Researcher: The target is a nuclear receptor domain-containing protein from Neoptera, possibly just one domain of it, and the binder is a nanobody.

Target sequence: MGTGDRLLDIPCKVCGDRSSGKHYGIYSCDGCSGFFKRSIHRNRVYTCKAQGDSKGRCPIDKTHRNQCRACRLNKCFQSAMNKDGKF

Starting nanobody: EVQLLESGGGLVQPGGSLRLSCAASGFSIIRYFMSWVRQAPGKGPEWVSGIIINWDMTYYARSVKGRFTISRDNSKNTLYLQMNSLRAEDTAVYYCARGRNYYLAMEDASAFDYRGQGTLVTVSS

Modelled complex:
Amino acid sequence: MGTGDRLLDIPCKVCGDRSSGKHYGIYSCDGCSGFFKRSIHRNRVYTCKAQGDSKGRCPIDKTHRNQCRACRLNKCFQSAMNKDGKF
Amino acid sequence: EVQLLESGGGLVQPGGSLRLSCAASGFSIIRYFMSWVRQAPGKGPEWVSGIIINWDMTYYARSVKGRFTISRDNSKNTLYLQMNSLRAEDTAVYYCARGRNYYLAMEDASAFDYRGQGTLVTVSS
Repeated sequence: MGTGDRLLDIPCKVCGDRSSGKHYGIYSCDGCSGFFKRSIHRNRVYTCKAQGDSKGRCPIDKTHRNQCRACRLNKCFQSAMNKDGKF
Repeated sequence: EVQLLESGGGLVQPGGSLRLSCAASGFSIIRYFMSWVRQAPGKGPEWVSGIIINWDMTYYARSVKGRFTISRDNSKNTLYLQMNSLRAEDTAVYYCARGRNYYLAMEDASAFDYRGQGTLVTVSS
């Protein structure tokens, strides 16, 4: 199967990029599904470095999703990703 | 209406054990970061333990790790805290708390959007 043909018009519930299917119970892109997998497998706890009212509210979209791993993982949580949705 | 009702507190000797319960209503605990927060006399709130049920992941403050165990019964929408090897410094009012942003709640115990009335745990000989 071709890699480009895997992408859907259904947006990733975490970041809004094109999804490649359901991963961990939600439509998600390979980037966010891989990020969730690595974060949960390694029991990672990240720190949000934003200050004041911005703390915990970093933008998570296609262009900003790598700027704050704490907020990205919390968006995975808020989007109802779960381990029961694994392969 | 969101409600959190803690119970199980009391007086216990050092080295003893207690089990706290938190009955939740108005929401499902499986969708939130559920935590225990305690406040000792004259001190600010301290996050103790939390759980993300859908990730089957539990978290503990360093001061309680290895002695306390967080758990839940999803069918009763109830959170528990098993406290073993209790010490005088564990004396506090223990609150059940609900959070939307799990990492903020672990860093700032005042960041929860709801907490209960608390249950008093006194560890004294």

Where is the site?

Modeller: It spans helical target residues, including Phe36, Ile40 and much of the stretch from Ala70 to Gln78, and loops around Asn43, Gly56 and Lys83. Numbering runs sequentially along each chain and follows no antibody scheme. All structures and binding outcomes here are computed, not measured.

Researcher: The first round is Y32F, in the binder's CDR1 loop. What happens?

Modeller: Computed binding is about the same. Tyrosine and phenylalanine both only graze target Phe77, so the hydroxyl seems to contribute little. The parent sequence, meaning the best design so far, stays as it is.

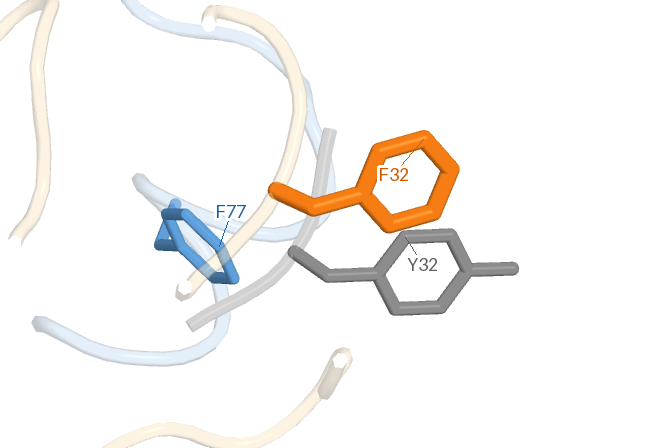
Y32F beside target Phe77, with the old side chain in gray, the new one in orange and target residues in blue. Dashes in these pictures mark polar contacts in a single prediction; a bond that most other predictions lack is treated as absent in the text.

Researcher: What about Y102V, in CDR3?

Modeller: It is predicted to be harmless, though no gain, and is not kept. Binder Tyr102 lies against target Leu73, Asn74 and Phe77, and its backbone hydrogen-bonds to Asn74. Valine preserves that bond and the Phe77 contact, while binder Tyr103 shifts from target Asn74 to Leu73. The aromatic ring appears dispensable.

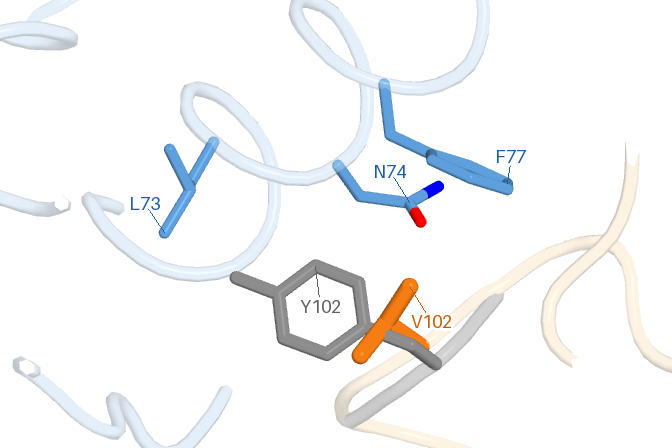
Y102V with target Leu73, Asn74 and Phe77.

Researcher: And W55V, in CDR2?

Modeller: The variant is predicted to bind worse. Binder Trp55 nestles among target Phe36, Ile40, Leu73, Cys76 and Phe77, and hydrogen-bonds to the backbone of Met81. With valine, the nanobody cannot be placed reliably. Valine is probably too small to cover this hydrophobic patch, and its side chain cannot donate a hydrogen bond.

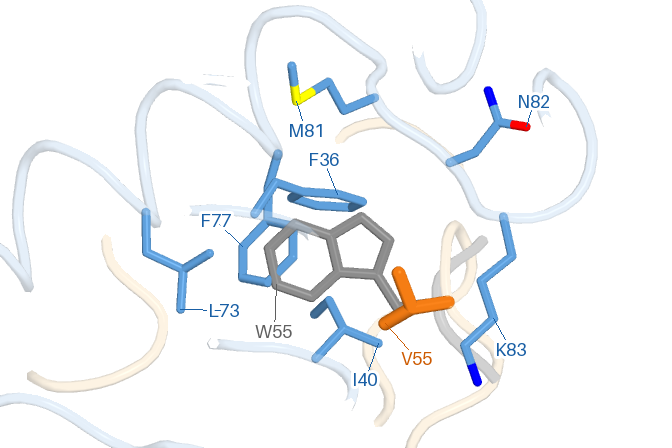
W55V with target residues including Phe36, Ile40, Leu73, Phe77 and Met81.

Researcher: How does N54F, next door, fare?

Modeller: Predicted affinity hardly moves, so asparagine stays. Binder Asn54 rests against target Asn82, whereas phenylalanine reaches target Phe77, Ala80 and Phe87. New hydrophobic contacts do not necessarily bring a net benefit.

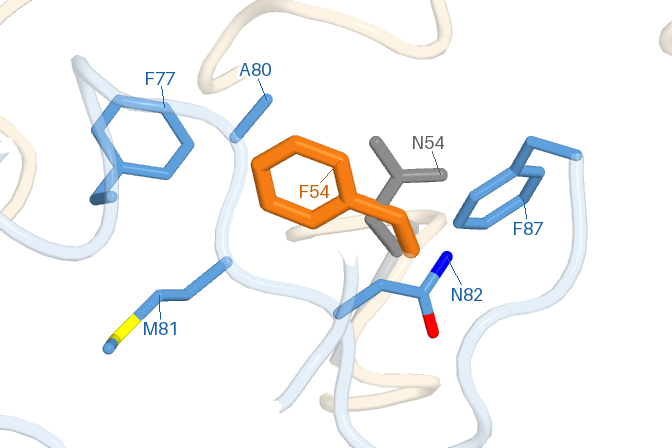
N54F with target Phe77, Ala80, Met81, Asn82 and Phe87.

Researcher: What does R100P do in CDR3?

Modeller: Computed binding goes down sharply. Binder Arg100 hydrogen-bonds through its backbone to target Gln78, and the proline variant has no dependable docking geometry. Proline lacks an amide hydrogen and restricts the backbone, so it may disrupt that bond or the shape of the loop.

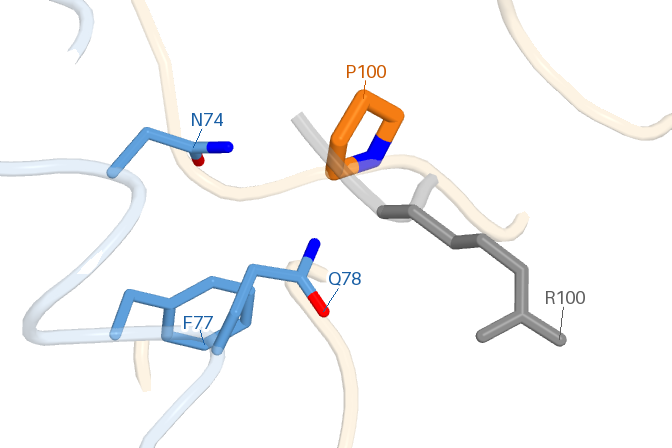
R100P laid onto the earlier design's pose, with target Asn74, Phe77 and Gln78.

Researcher: Back in CDR2, what about M57R?

Modeller: This variant is predicted to bind better and becomes the parent sequence. Methionine touches target Ile40 and Asn43. Arginine keeps those contacts and adds hydrogen bonds to Asn43 and the Ile40 backbone. These plausibly outweigh the cost of bringing its positive charge near target Lys83.

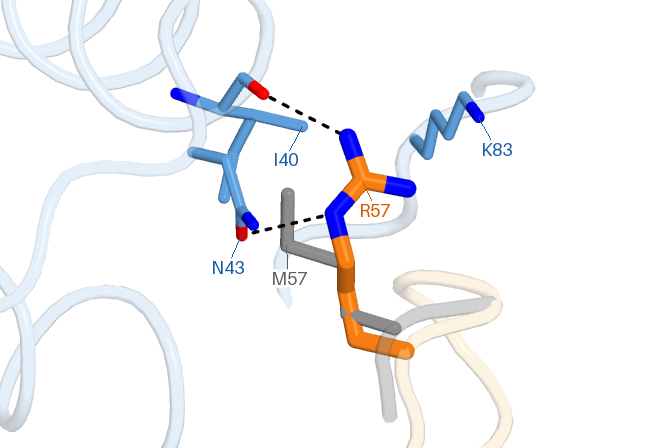
M57R with target Ile40, Asn43 and Lys83.

Researcher: The next round is G99A, at the start of CDR3. What is the result?

Modeller: Predicted affinity is higher, so the parent sequence now carries M57R+G99A. Glycine and alanine alike only brush target Phe77, so the contacts do not explain the gain. Alanine might steady the loop by limiting backbone flexibility.

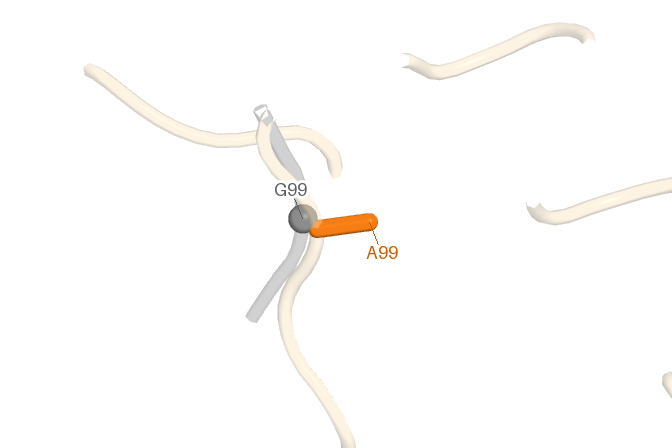
G99A, with no target residue close enough to be drawn.

Researcher: What if the binder's position 57 changes again, with R57F?

Modeller: The mutation is predicted to be harmful, and arginine stays. In the current parent sequence, binder Arg57 hydrogen-bonds to target Asn43 and the Arg44 backbone. Phenylalanine leans on target Ile40 and Asn43 but cannot form those bonds. Binder Phe33 and Asn54 also lose contacts, although Trp55 and Tyr59 gain hydrogen bonds. Together with the methionine result, this suggests that the spot rewards a hydrogen-bond donor over nonpolar packing alone.

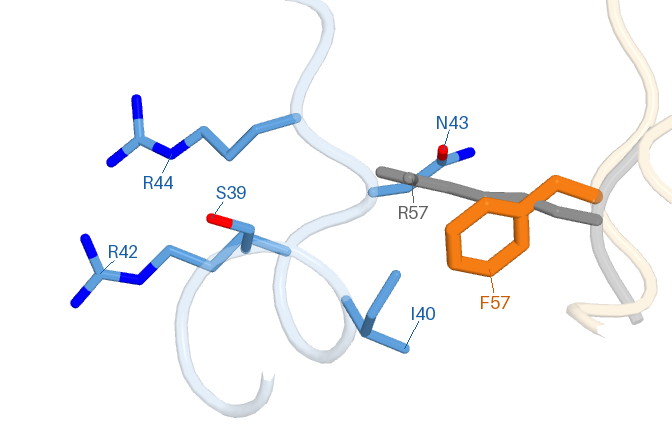
R57F with target Ser39, Ile40, Arg42, Asn43 and Arg44.

Researcher: How does W55V behave in this parent sequence?

Modeller: Computed binding goes down again. This time valine has a modelled position, touching target Ile40 and Phe77 but giving up Phe36, Leu73, Cys76 and the bond to the Met81 backbone. New contacts from binder Arg31 and Asn54 apparently fail to compensate.

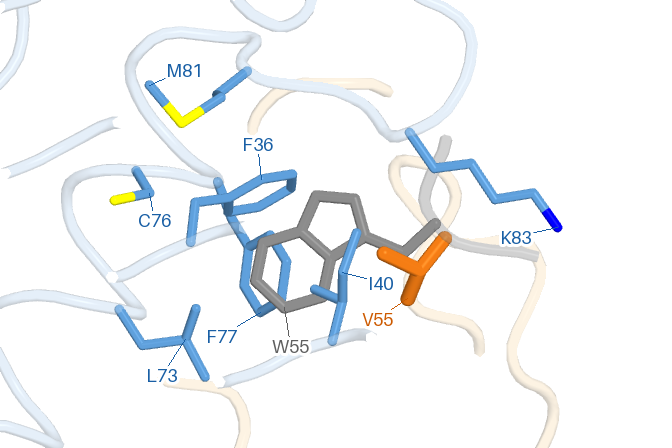
W55V with target residues including Phe36, Ile40, Leu73, Cys76, Phe77 and Met81.

Researcher: What about Y103R, in CDR3?

Modeller: It is predicted to bind far worse. Binder Tyr103 sits against target Cys48, Ala70, Cys71 and Asn74, while arginine only skims Val45, Tyr46, Ala70 and Asn74. A charged group is costly to remove from water, and this largely nonpolar surface probably offers little in return.

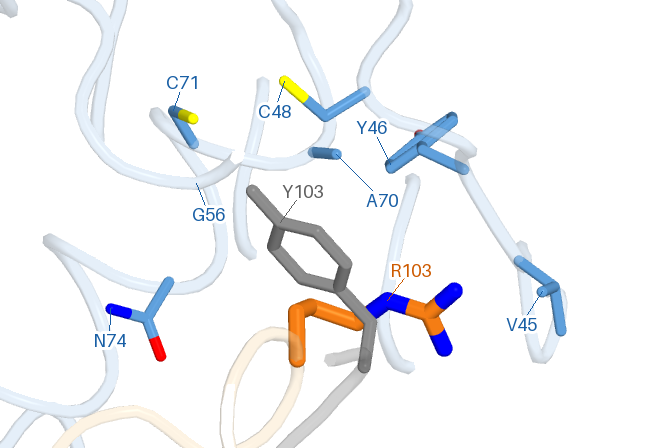
Y103R with target residues including Val45, Tyr46, Cys48, Ala70, Cys71 and Asn74.

Researcher: And Y103L, at the same position?

Modeller: Computed binding goes up, making M57R+G99A+Y103L the parent sequence. Leucine retains target Ala70, Cys71 and Asn74 and trades Cys48 for Gly56. Binder Asn101 now hydrogen-bonds to target Asn74 and the Gly56 backbone, and binder Asp56 forms a salt bridge with target Lys83, though binder Asn54 and Arg57 lose some hydrogen bonding. A compact nonpolar side chain may fit better and let its neighbours settle, so the benefit could be partly indirect.

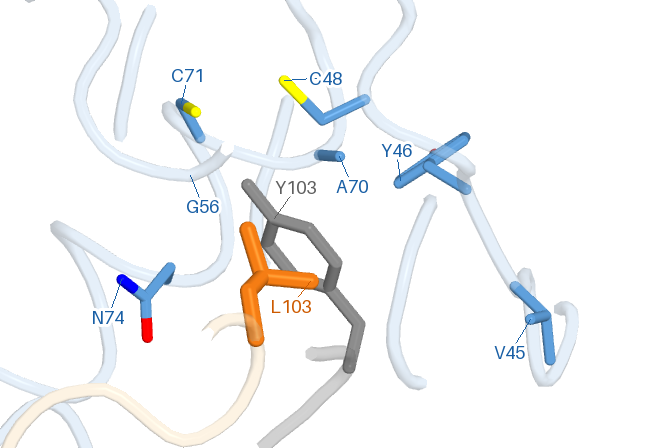
Y103L with target residues including Cys48, Gly56, Ala70, Cys71 and Asn74.

Researcher: What comes of I52Q, in CDR2?

Modeller: Predicted affinity is lower, so isoleucine remains. Either residue contacts target Phe77, but with glutamine, binder Phe33 loses that ring and binder Trp55 slips from target Leu73 and Cys76 toward Tyr24. Binder Asn54 gains hydrogen bonds to the target backbone, yet the polar substitution seems to cost more by unsettling the hydrophobic cluster.

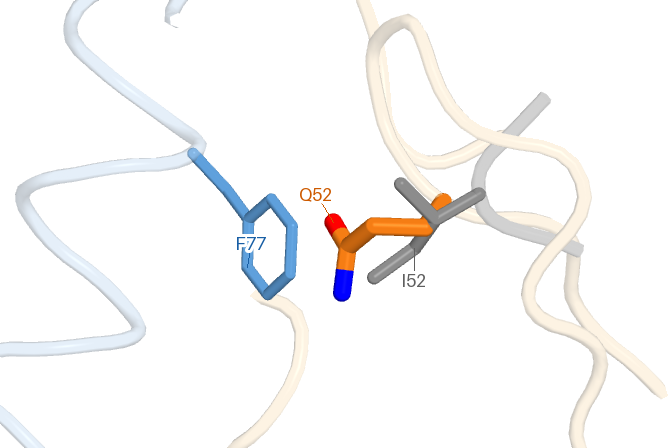
I52Q with target Phe77.

Researcher: How about L104I, in CDR3?

Modeller: The variant is predicted to bind about equally well and is not carried forward. Both isomers lie against the target's Gly56 and Arg57, so this loop seems indifferent to where the side chain branches. The binder's own Arg57 regains its hydrogen bond to target Asn43, without evident benefit.

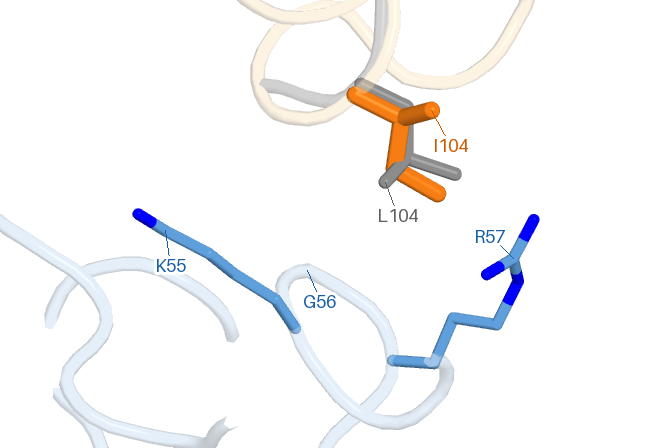
L104I with target Lys55, Gly56 and Arg57.

Researcher: What does N101L do in the same loop?

Modeller: It is predicted to be very harmful. Binder Asn101 hydrogen-bonds to target Asn74 and the Gly56 backbone. Leucine is similar in size but cannot make those bonds, and touches target Gln78 instead. Among other shifts, binder Leu103 loses target Gly56 and binder Phe33 loses target Phe77. The amide probably helps hold CDR3 between the target's helix and loop.

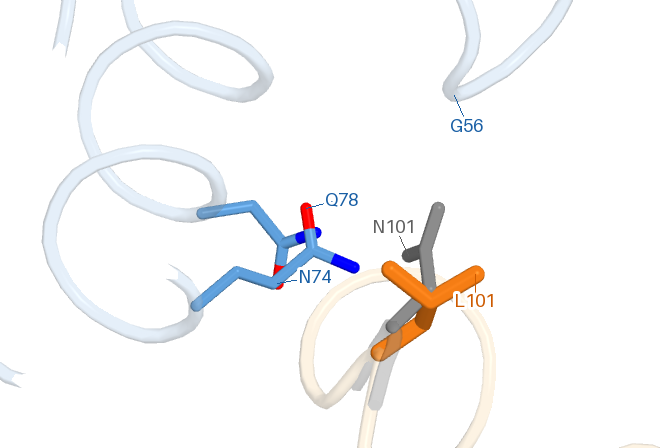
N101L with target Gly56, Asn74 and Gln78.

Researcher: What happens with Y32F in the current parent sequence?

Modeller: Computed binding again stays level, and tyrosine is retained. Either ring makes only glancing contact with target Phe77, consistent with a peripheral position.

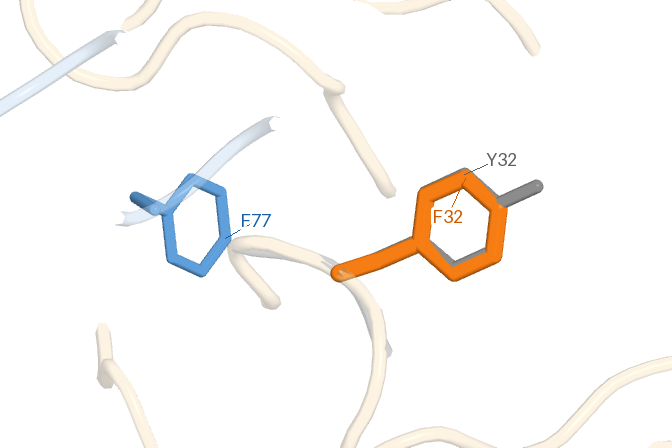
Y32F with target Phe77.

Researcher: And Y102R, in CDR3?

Modeller: Predicted affinity is much lower. Binder Tyr102 contacts target Asn74 and Phe77, with its backbone bonded to Asn74, while the arginine variant's placement is too uncertain to interpret. Since valine is tolerated in an earlier parent sequence, arginine's charge or length is a likelier cause than the missing ring.

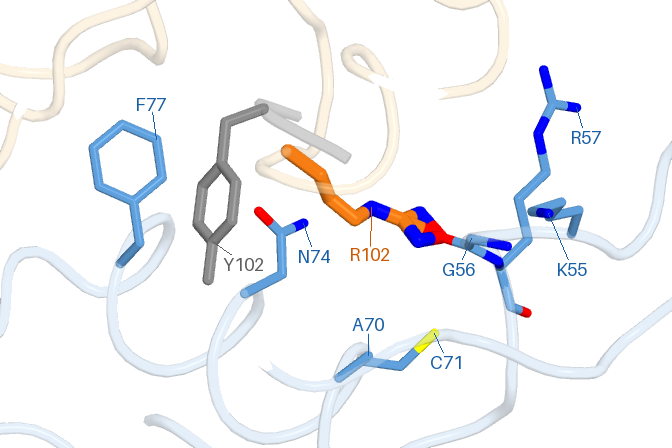
Y102R with target residues including Lys55, Arg57, Asn74 and Phe77.

Researcher: What about W55S, in CDR2?

Modeller: That variant is predicted to bind far worse and yields no trustworthy arrangement of the complex. Tryptophan covers the hydrophobic patch around target Phe36, Ile40 and Phe77 and bonds to the Met81 backbone. Small, polar serine presumably supplies even less of that packing than valine.

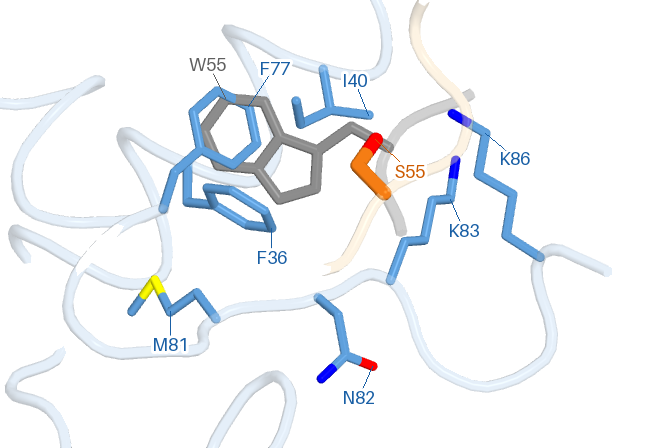
W55S with target residues including Phe36, Ile40, Phe77 and Met81.

Researcher: Which design comes out best overall?

Modeller: The one carrying M57R+G99A+Y103L. It is predicted to bind far better than the starting nanobody, and its interface is modelled with confidence.

Final sequence: EVQLLESGGGLVQPGGSLRLSCAASGFSIIRYFMSWVRQAPGKGPEWVSGIIINWDRTYYARSVKGRFTISRDNSKNTLYLQMNSLRAEDTAVYYCARARNYLLAMEDASAFDYRGQGTLVTVSS

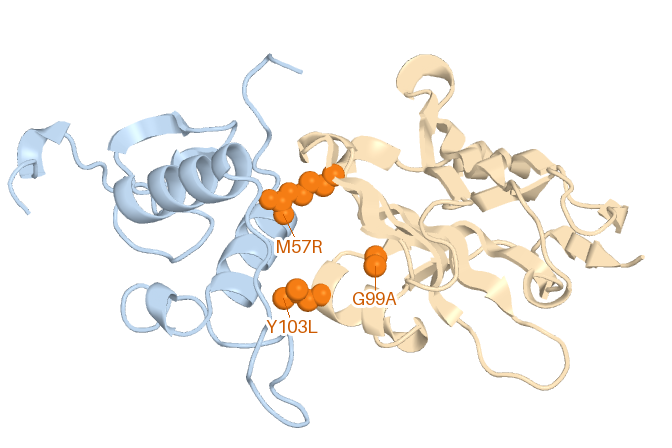
The whole final complex, with the target in pale blue, the binder in pale orange and the side chains that differ from the start as orange spheres.

Researcher: So what does this target want from a binder?

Modeller: The predictions favor a hydrophobic core with well-placed hydrogen bonds around it. Binder Trp55 covers the patch between target Phe36 and Phe77, while binder Phe33, Ile52 and Tyr102 gather around that same Phe77. At binder position 57, arginine is preferred to methionine or phenylalanine, apparently as a hydrogen-bond donor; in the final design it reaches the backbones of target Ser39 and Arg44.

In CDR3, they favor alanine over glycine at 99, a backbone at 100 that can bond to target Gln78, and a hydrogen-bonding asparagine at 101. Uncharged packing residues follow: tyrosine or valine at 102, leucine at 103, and leucine or isoleucine at 104. Binder Asp56 and Glu107 form modelled salt bridges with target Lys83 and Lys55, respectively, though no mutation tests their worth.

The changes to avoid in the binder, according to the predictions, are shrinking Trp55, putting polar glutamine at 52 or proline at 100, placing arginine at 102 or 103, and exchanging the hydrogen-bonding side chains at 57 and 101 for nonpolar ones.